User: The target is a thioredoxin-like fold domain-containing protein from Actinomycetota.

Target sequence: MSSYLLDKESEELLIAVIKNDCPTCQLLIPTLDNLGKAGKVTVVLQDEIDFPSEADWVIDDKELEVSWNLNLDSVPTLLHFKNGREIERTVGWSREEWRKITGDSTLGDDLPEFKPG

Starting nanobody, numbered sequentially along the chain: QVQLQESGGGLVQAGGSLRLSCAAAGRTLSDYRFGWFRQAPGKEREFVGTMRWGGDPRYYADSVKGRFIISRDNAKNTVYLQMNSLKPEDTAVYYCAAKRATPADINSPDYWGQGTQVTVSS

Backbone model:
Amino acid sequence: MSSYLLDKESEELLIAVIKNDCPTCQLLIPTLDNLGKAGKVTVVLQDEIDFPSEADWVIDDKELEVSWNLNLDSVPTLLHFKNGREIERTVGWSREEWRKITGDSTLGDDLPEFKPG
Amino acid sequence: QVQLQESGGGLVQAGGSLRLSCAAAGRTLSDYRFGWFRQAPGKEREFVGTMRWGGDPRYYADSVKGRFIISRDNAKNTVYLQMNSLKPEDTAVYYCAAKRATPADINSPDYWGQGTQVTVSS
């Protein structure tokens, strides 16, 4: 169990999970970096994907323990947690779903409307 | 609430195949996802692969992709790990694991079997 997730048990938490061999994940890297720097998302890396930031909100999950605990089936996945429990998730990129979950109505103006994971 | 028992381990030569079984017992098994982990001597336990109850896509660690296949028989409450093209580095104790599938909850317990030894000789 990731200690980061346990420390955030009482808070709302958005988690994005990505990996290297994933075209939609690659497309989202700049967007996720901006969201993370703004304090809006935690990014979980399933392998050696080249992510531009090294920060407390970037979690190394090469061993896939966090992914097992999150019931991951595919990537990218954006999850919304409250008090350690999943409220909702979306798989792939959907501008509408990602704006709804992040609360950012300007998110992804430069991205396609939809790209499956 | 869920009891798991692995079987089918043994000694096999490199390049060979072996099929592991995980018999599950408990209530509402359809609410659970199942996975395989392994632990080599002196190493941390590592994820191998998982399969959701509904037959959704299988998810595997990169080190076993294309060689290992997870399947299940819902009538027998059994999950399988078909291991092909085995390598000496696959030598480990293999564990079956289960947890509640949805919603994800960091406080939900994992359930584990006792493990079954797989040894791949070079």

Advisor: Structures and outcomes here are computed rather than measured, with each effect reflecting how a model rates the predicted interface.

User: What do the nanobody mutations A97W and A101H do?

Advisor: The variant ranks far worse, so the starting design remains the reference. Both positions lie in CDR3, where A97 rests against target W68 and the A101 backbone hydrogen-bonds to target N71. The larger rings may crowd these contacts, but the variant has no reliable pose to confirm it.

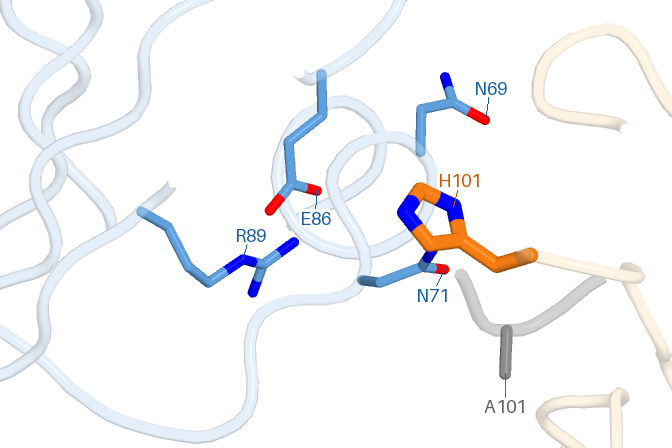
A101H overlaid on the reference pose near target N69, N71 and E86, with the old side chain gray, the new one orange and target residues blue. In every panel, a dashed line is a polar contact in that particular model; only those that persist from model to model count as bonds in the text.

User: How about T50L with A104H?

Advisor: The pair ranks worse and is dropped. In CDR2, L50 meets target W68 as T50 does. In CDR3, A104 nestles against target L70 and F81 while its backbone hydrogen-bonds to E86. H104 gives up those interactions and lies against E86 and R89, suggesting that histidine fits this hydrophobic spot poorly.

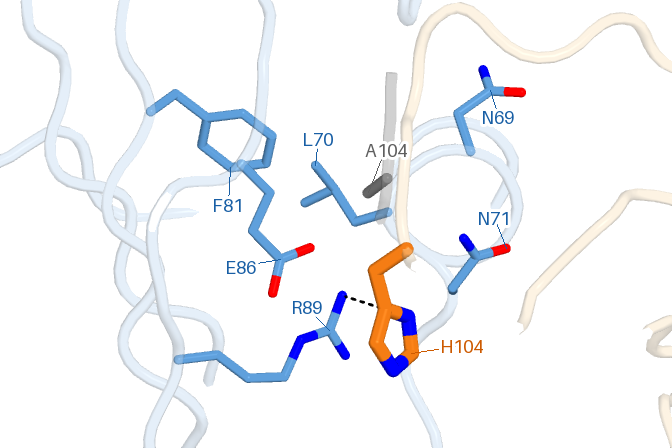
A104H among target L70, F81, E86 and R89.

User: And R33P, R100S, P103T and D105L?

Advisor: A large predicted loss, so the reference stays. R33, in CDR1, lies against target W68 and hydrogen-bonds to N71, bonds that proline cannot donate. In CDR3, P103 contacts target R85, while R100 and D105 only graze the target. With no dependable pose, the cause is uncertain.

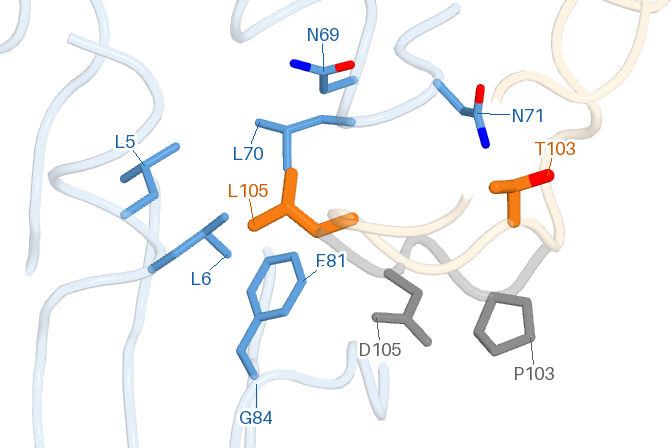
D105L and P103T near target L70, N71, F81 and G84.

User: What happens with K99F and A101N?

Advisor: They are predicted to be severely damaging and are discarded. K99 lies along target W68, near A101's backbone bond to N71. A rigid phenyl ring may fit less easily than flexible lysine, though the model cannot place this variant with confidence.

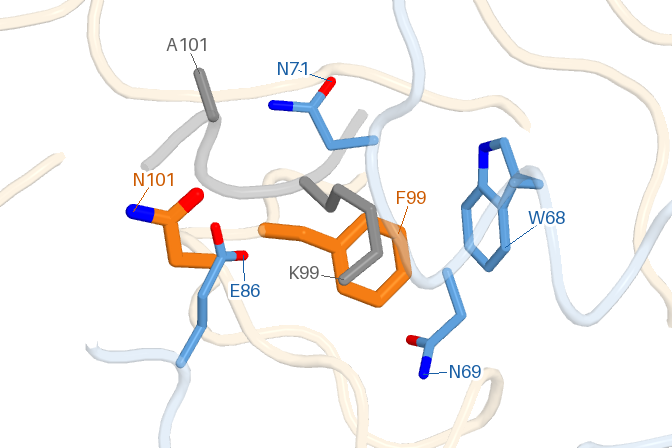
K99F and A101N beside target W68, N69 and N71.

User: What about R33Y, A101H, P103W and I106N?

Advisor: This variant is far inferior by the score and is set aside. Besides altering the contacts with target W68, N71 and R85, it puts a polar group in place of CDR3's I106, which sits against target M1, E9 and G84. No trustworthy pose emerges to show which mutation matters.

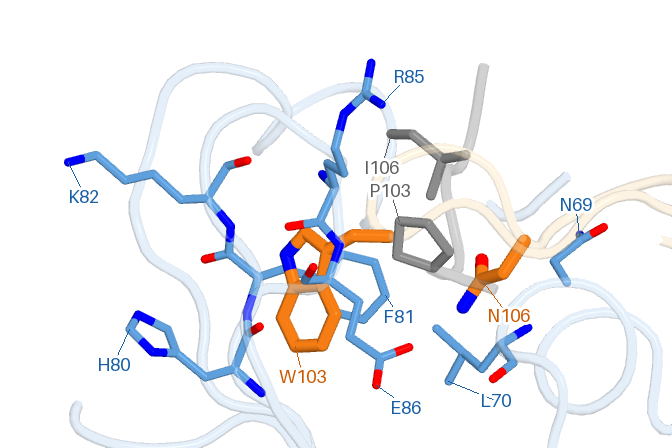
P103W and I106N overlaid on the reference pose near target L70, F81, R85 and E86.

User: And Y59W, A97W, D105Y and I106S?

Advisor: The set ranks far worse, leaving the reference unchanged. Y59 in CDR2 hydrogen-bonds to target Q46 and loses its hydroxyl as tryptophan. A97W again adds bulk at target W68, D105Y enlarges a marginal contact, and I106S removes hydrophobic surface. Any could contribute, since the pose is unresolved.

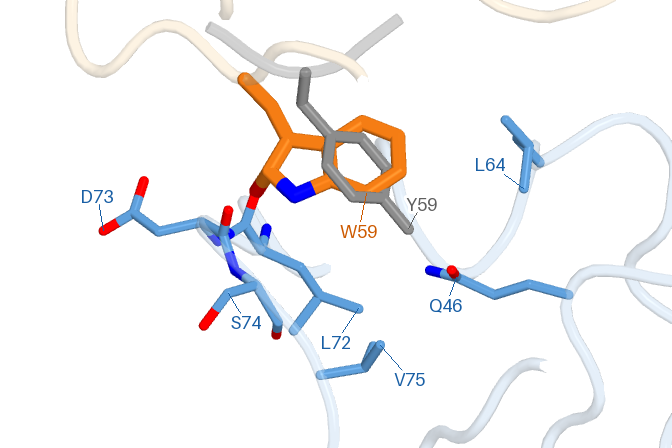
Y59W near target Q46, L64, L72 and D73.

User: How do R33G, P103E, A104I and D105Q fare?

Advisor: They give a predicted loss and are not kept. G33 loses the arginine's bonds to target N71 and only brushes W68, while E103 has no consistent contact. I104 retains the packing with target L70 and F81, and Q105 picks up R85. The missing arginine is a plausible cause, though untested alone.

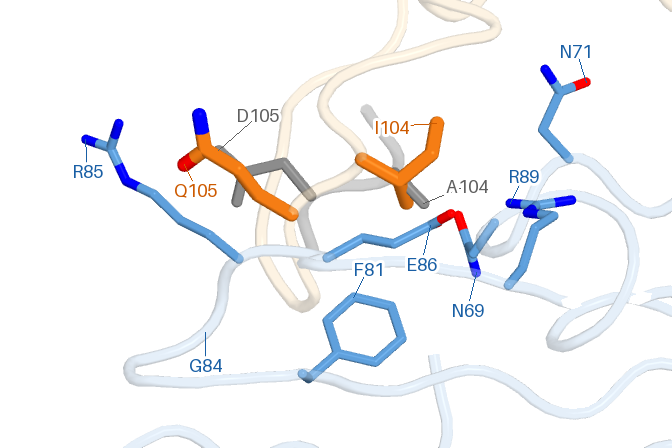
A104I and D105Q beside target N71, F81, R85 and E86.

User: What of D56S, Y59Q, P103I and D105N?

Advisor: The variant ranks far worse, and the reference holds. Q59 loses tyrosine's hydrogen bond and packing with target Q46, and I103 no longer rests on R85. All four new residues, including S56 in CDR2, merely skim the target, so nothing appears to replace the lost contacts.

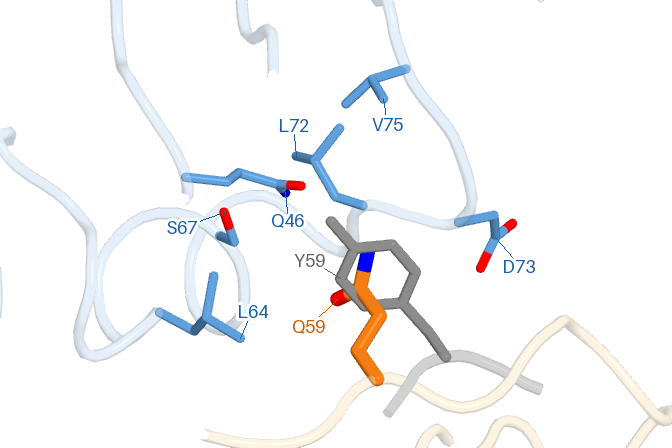
Y59Q near target Q46, L64, L72 and D73.

User: And R33E with T50I?

Advisor: The pair is predicted to be highly damaging and is dropped. Both original residues contact target W68. Glutamate reverses the charge near target D73 and may be repelled, while isoleucine removes a hydroxyl and adds bulk. Without a credible pose, both explanations are tentative.

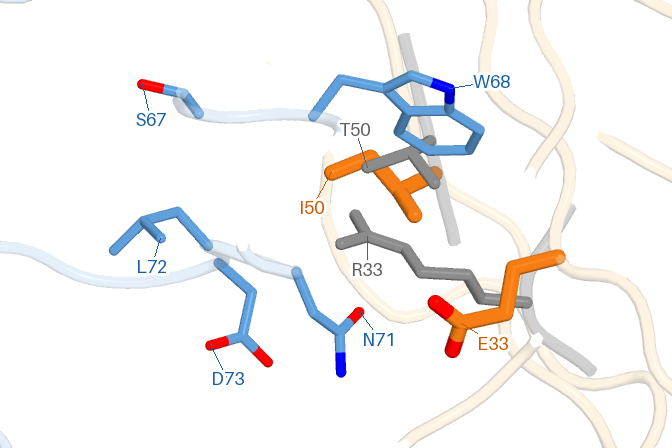
R33E and T50I around target W68, N71 and D73.

User: What do Y59R and I106L do?

Advisor: This variant ranks better and becomes the reference. R59 keeps the hydrogen bond to target Q46 and reaches D73, where a positive charge should be welcome. L106 keeps the backbone bond to target G84 but trades M1 and E9 for L6, K8 and F81, adding a backbone bond to K8. Either charge pairing or hydrophobic fit could explain the gain.

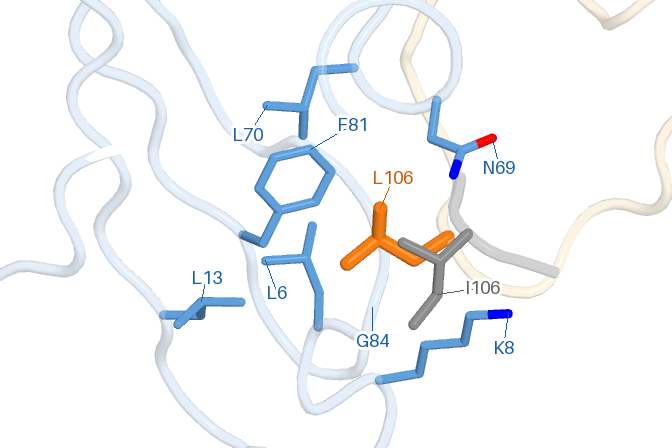
I106L among target L6, K8, F81 and G84.

User: How about P103R and D110P?

Advisor: They are predicted to be advantageous, and both join the reference. P103 now only grazes the target, whereas R103 lies against E86 and hydrogen-bonds to the I87 backbone. In CDR3, P110 replaces aspartate's hydrogen bond to target W68 with ring packing. The nanobody framework also gains contacts with target E63 and E65, although R52 loses its salt bridge to target D73.

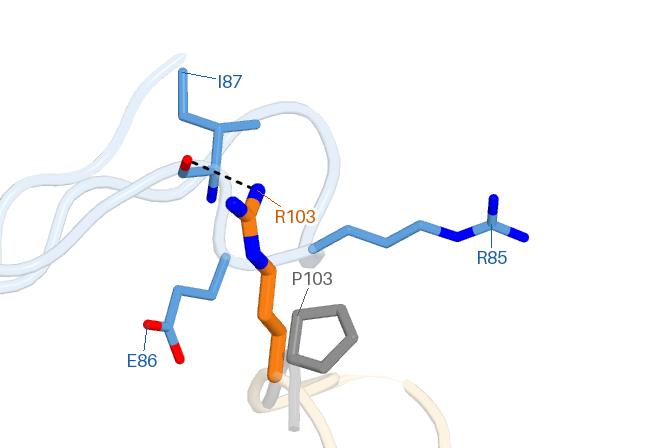
P103R beside target R85, E86 and I87.

User: And G54S, P57T, A97T and A101D?

Advisor: A predicted gain, and all four are carried forward. T97 keeps alanine's packing against target W68 and adds a hydrogen bond, while nanobody F47 and T50 lose contact with that ring. R52 regains its bridge to target D73. S54 and T57 in CDR2 make no lasting contact and D101 only brushes target N71, so T97 is the likeliest contributor, though it is not isolated.

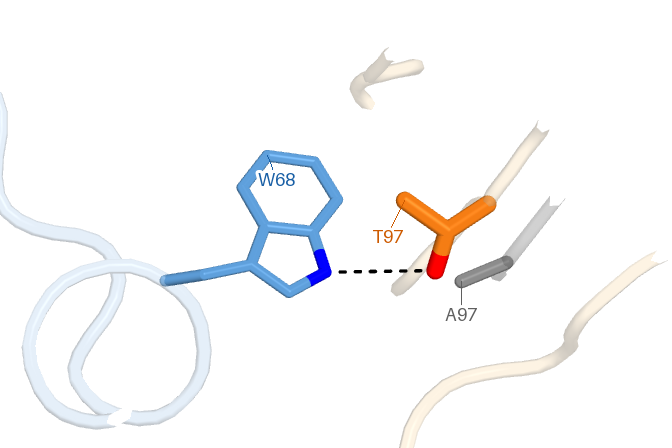
A97T beside target W68.

User: What happens with T102S and R103S?

Advisor: They are predicted to be tolerated, ranking about level, and the reference stays. S102 preserves threonine's backbone bond to target N71. S103 still meets target E86 but loses the bond to I87, which suggests that bond is dispensable.

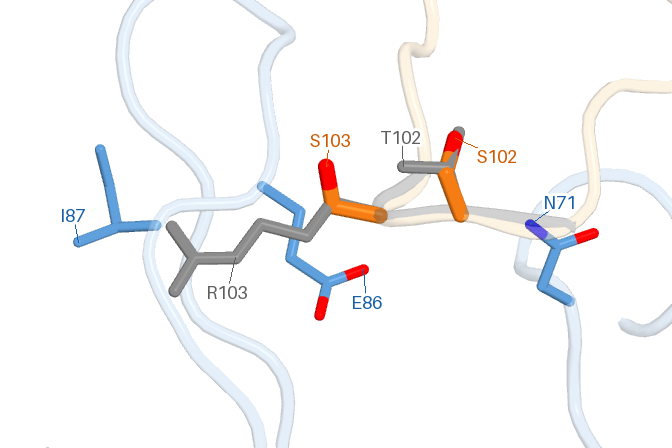
R103S and T102S near target N71, E86 and I87.

User: What about G35E, R52I, K99S and R103H?

Advisor: The variant is far inferior by the score and is discarded. It removes R52's salt bridge to target D73 and the K99 side chain, which now hydrogen-bonds to target N69 and N71. It also replaces R103 at target E86 and puts a charge in CDR1 beside W68. The pose is too uncertain to separate these effects.

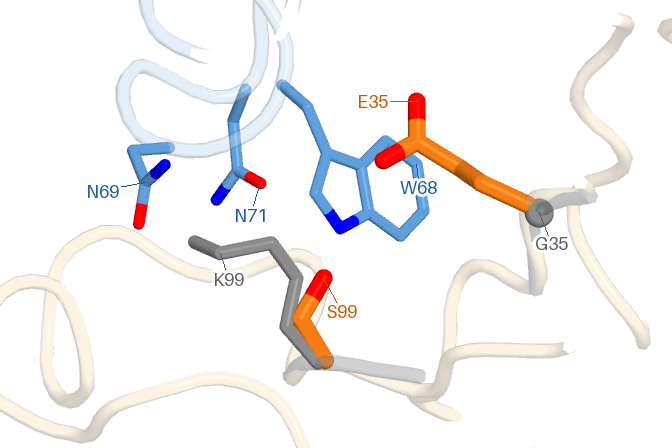
K99S and G35E overlaid on the reference pose near target W68, N69 and N71.

User: And A98I, T102Y, A104N and L106F?

Advisor: These CDR3 mutations rank far worse and are not kept. Their own contacts do not explain it: I98 loses only a faint touch on target W68, Y102 keeps the backbone bond to N71, N104 adds hydrogen bonds to L70 and E86, and F106 adds packing with L70. Elsewhere, R59 loses a salt bridge to target D73 and N107 a bond to target N83, so the extra bulk may shift the binder.

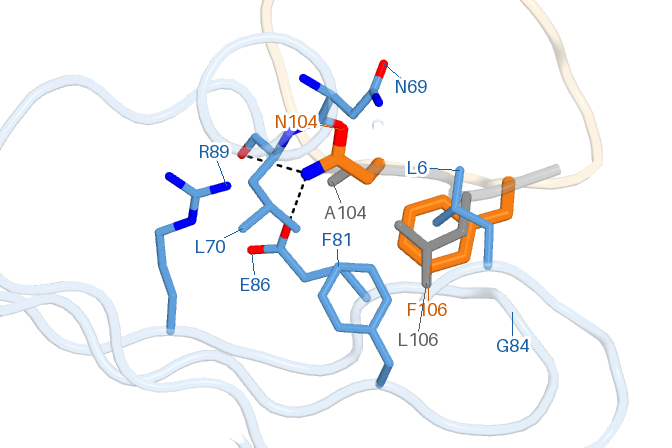
A104N and L106F among target L70, F81, G84 and E86.

User: How do R33K and G35Y fare?

Advisor: They bring a large predicted loss, with no reliable pose, and are dropped. R33 now contacts target W68 and N71 and forms a salt bridge with D73. Lysine keeps the charge but lacks arginine's flat guanidinium group, and tyrosine may not fit where G35 skirts W68.

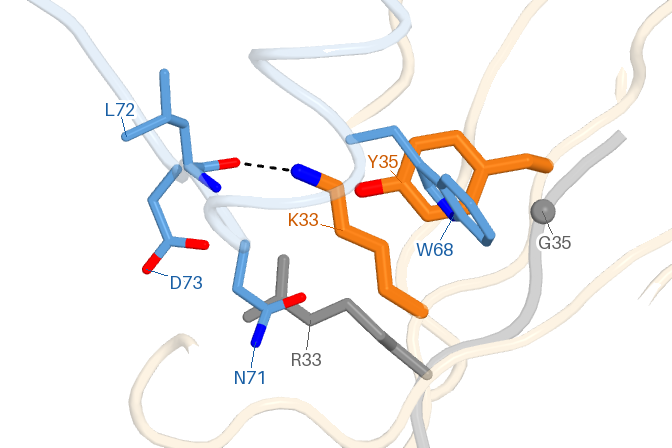
R33K and G35Y around target W68, N71 and D73.

User: Which design is best overall?

Advisor: The reference carrying G54S, P57T, Y59R, A97T, A101D, P103R, I106L and D110P. It ranks far better than the start and has a confidently predicted interface.

Its sequence: QVQLQESGGGLVQAGGSLRLSCAAAGRTLSDYRFGWFRQAPGKEREFVGTMRWSGDTRRYADSVKGRFIISRDNAKNTVYLQMNSLKPEDTAVYYCTAKRDTRADLNSPPYWGQGTQVTVSS

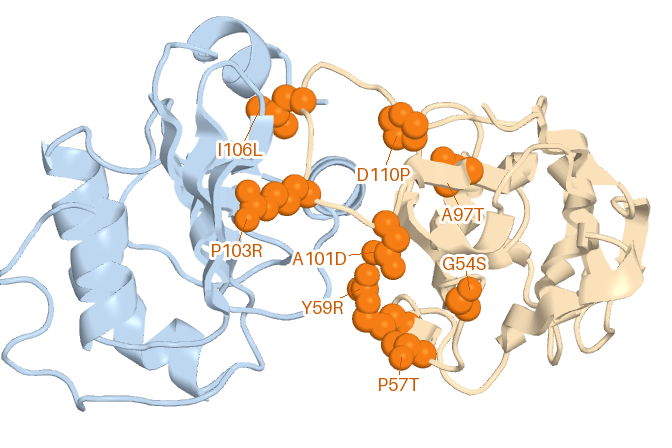
The final complex, with the target pale blue, the nanobody pale orange and side chains that differ from the start as orange spheres.

User: What does this target want from a binder?

Advisor: The predictions favor surrounding target W68 with binder R33, F37, K99, P110 and a small hydrogen-bonding residue such as T97. They favor arginines at binder positions 33, 52 and 59 around target D73. CDR3 supplies backbone bonds to target N71, G84 and E86, with compact A104 and aliphatic L106 against target F81, while the framework covers target E63 to E65. Binder positions 102 and 103 accept serine.

The predictions disfavor variants that replace R33 or K99, enlarge G35 or A104, put tryptophan at 97 or make 106 polar. Each of those mutations comes with others, so these warnings are inferences from combinations.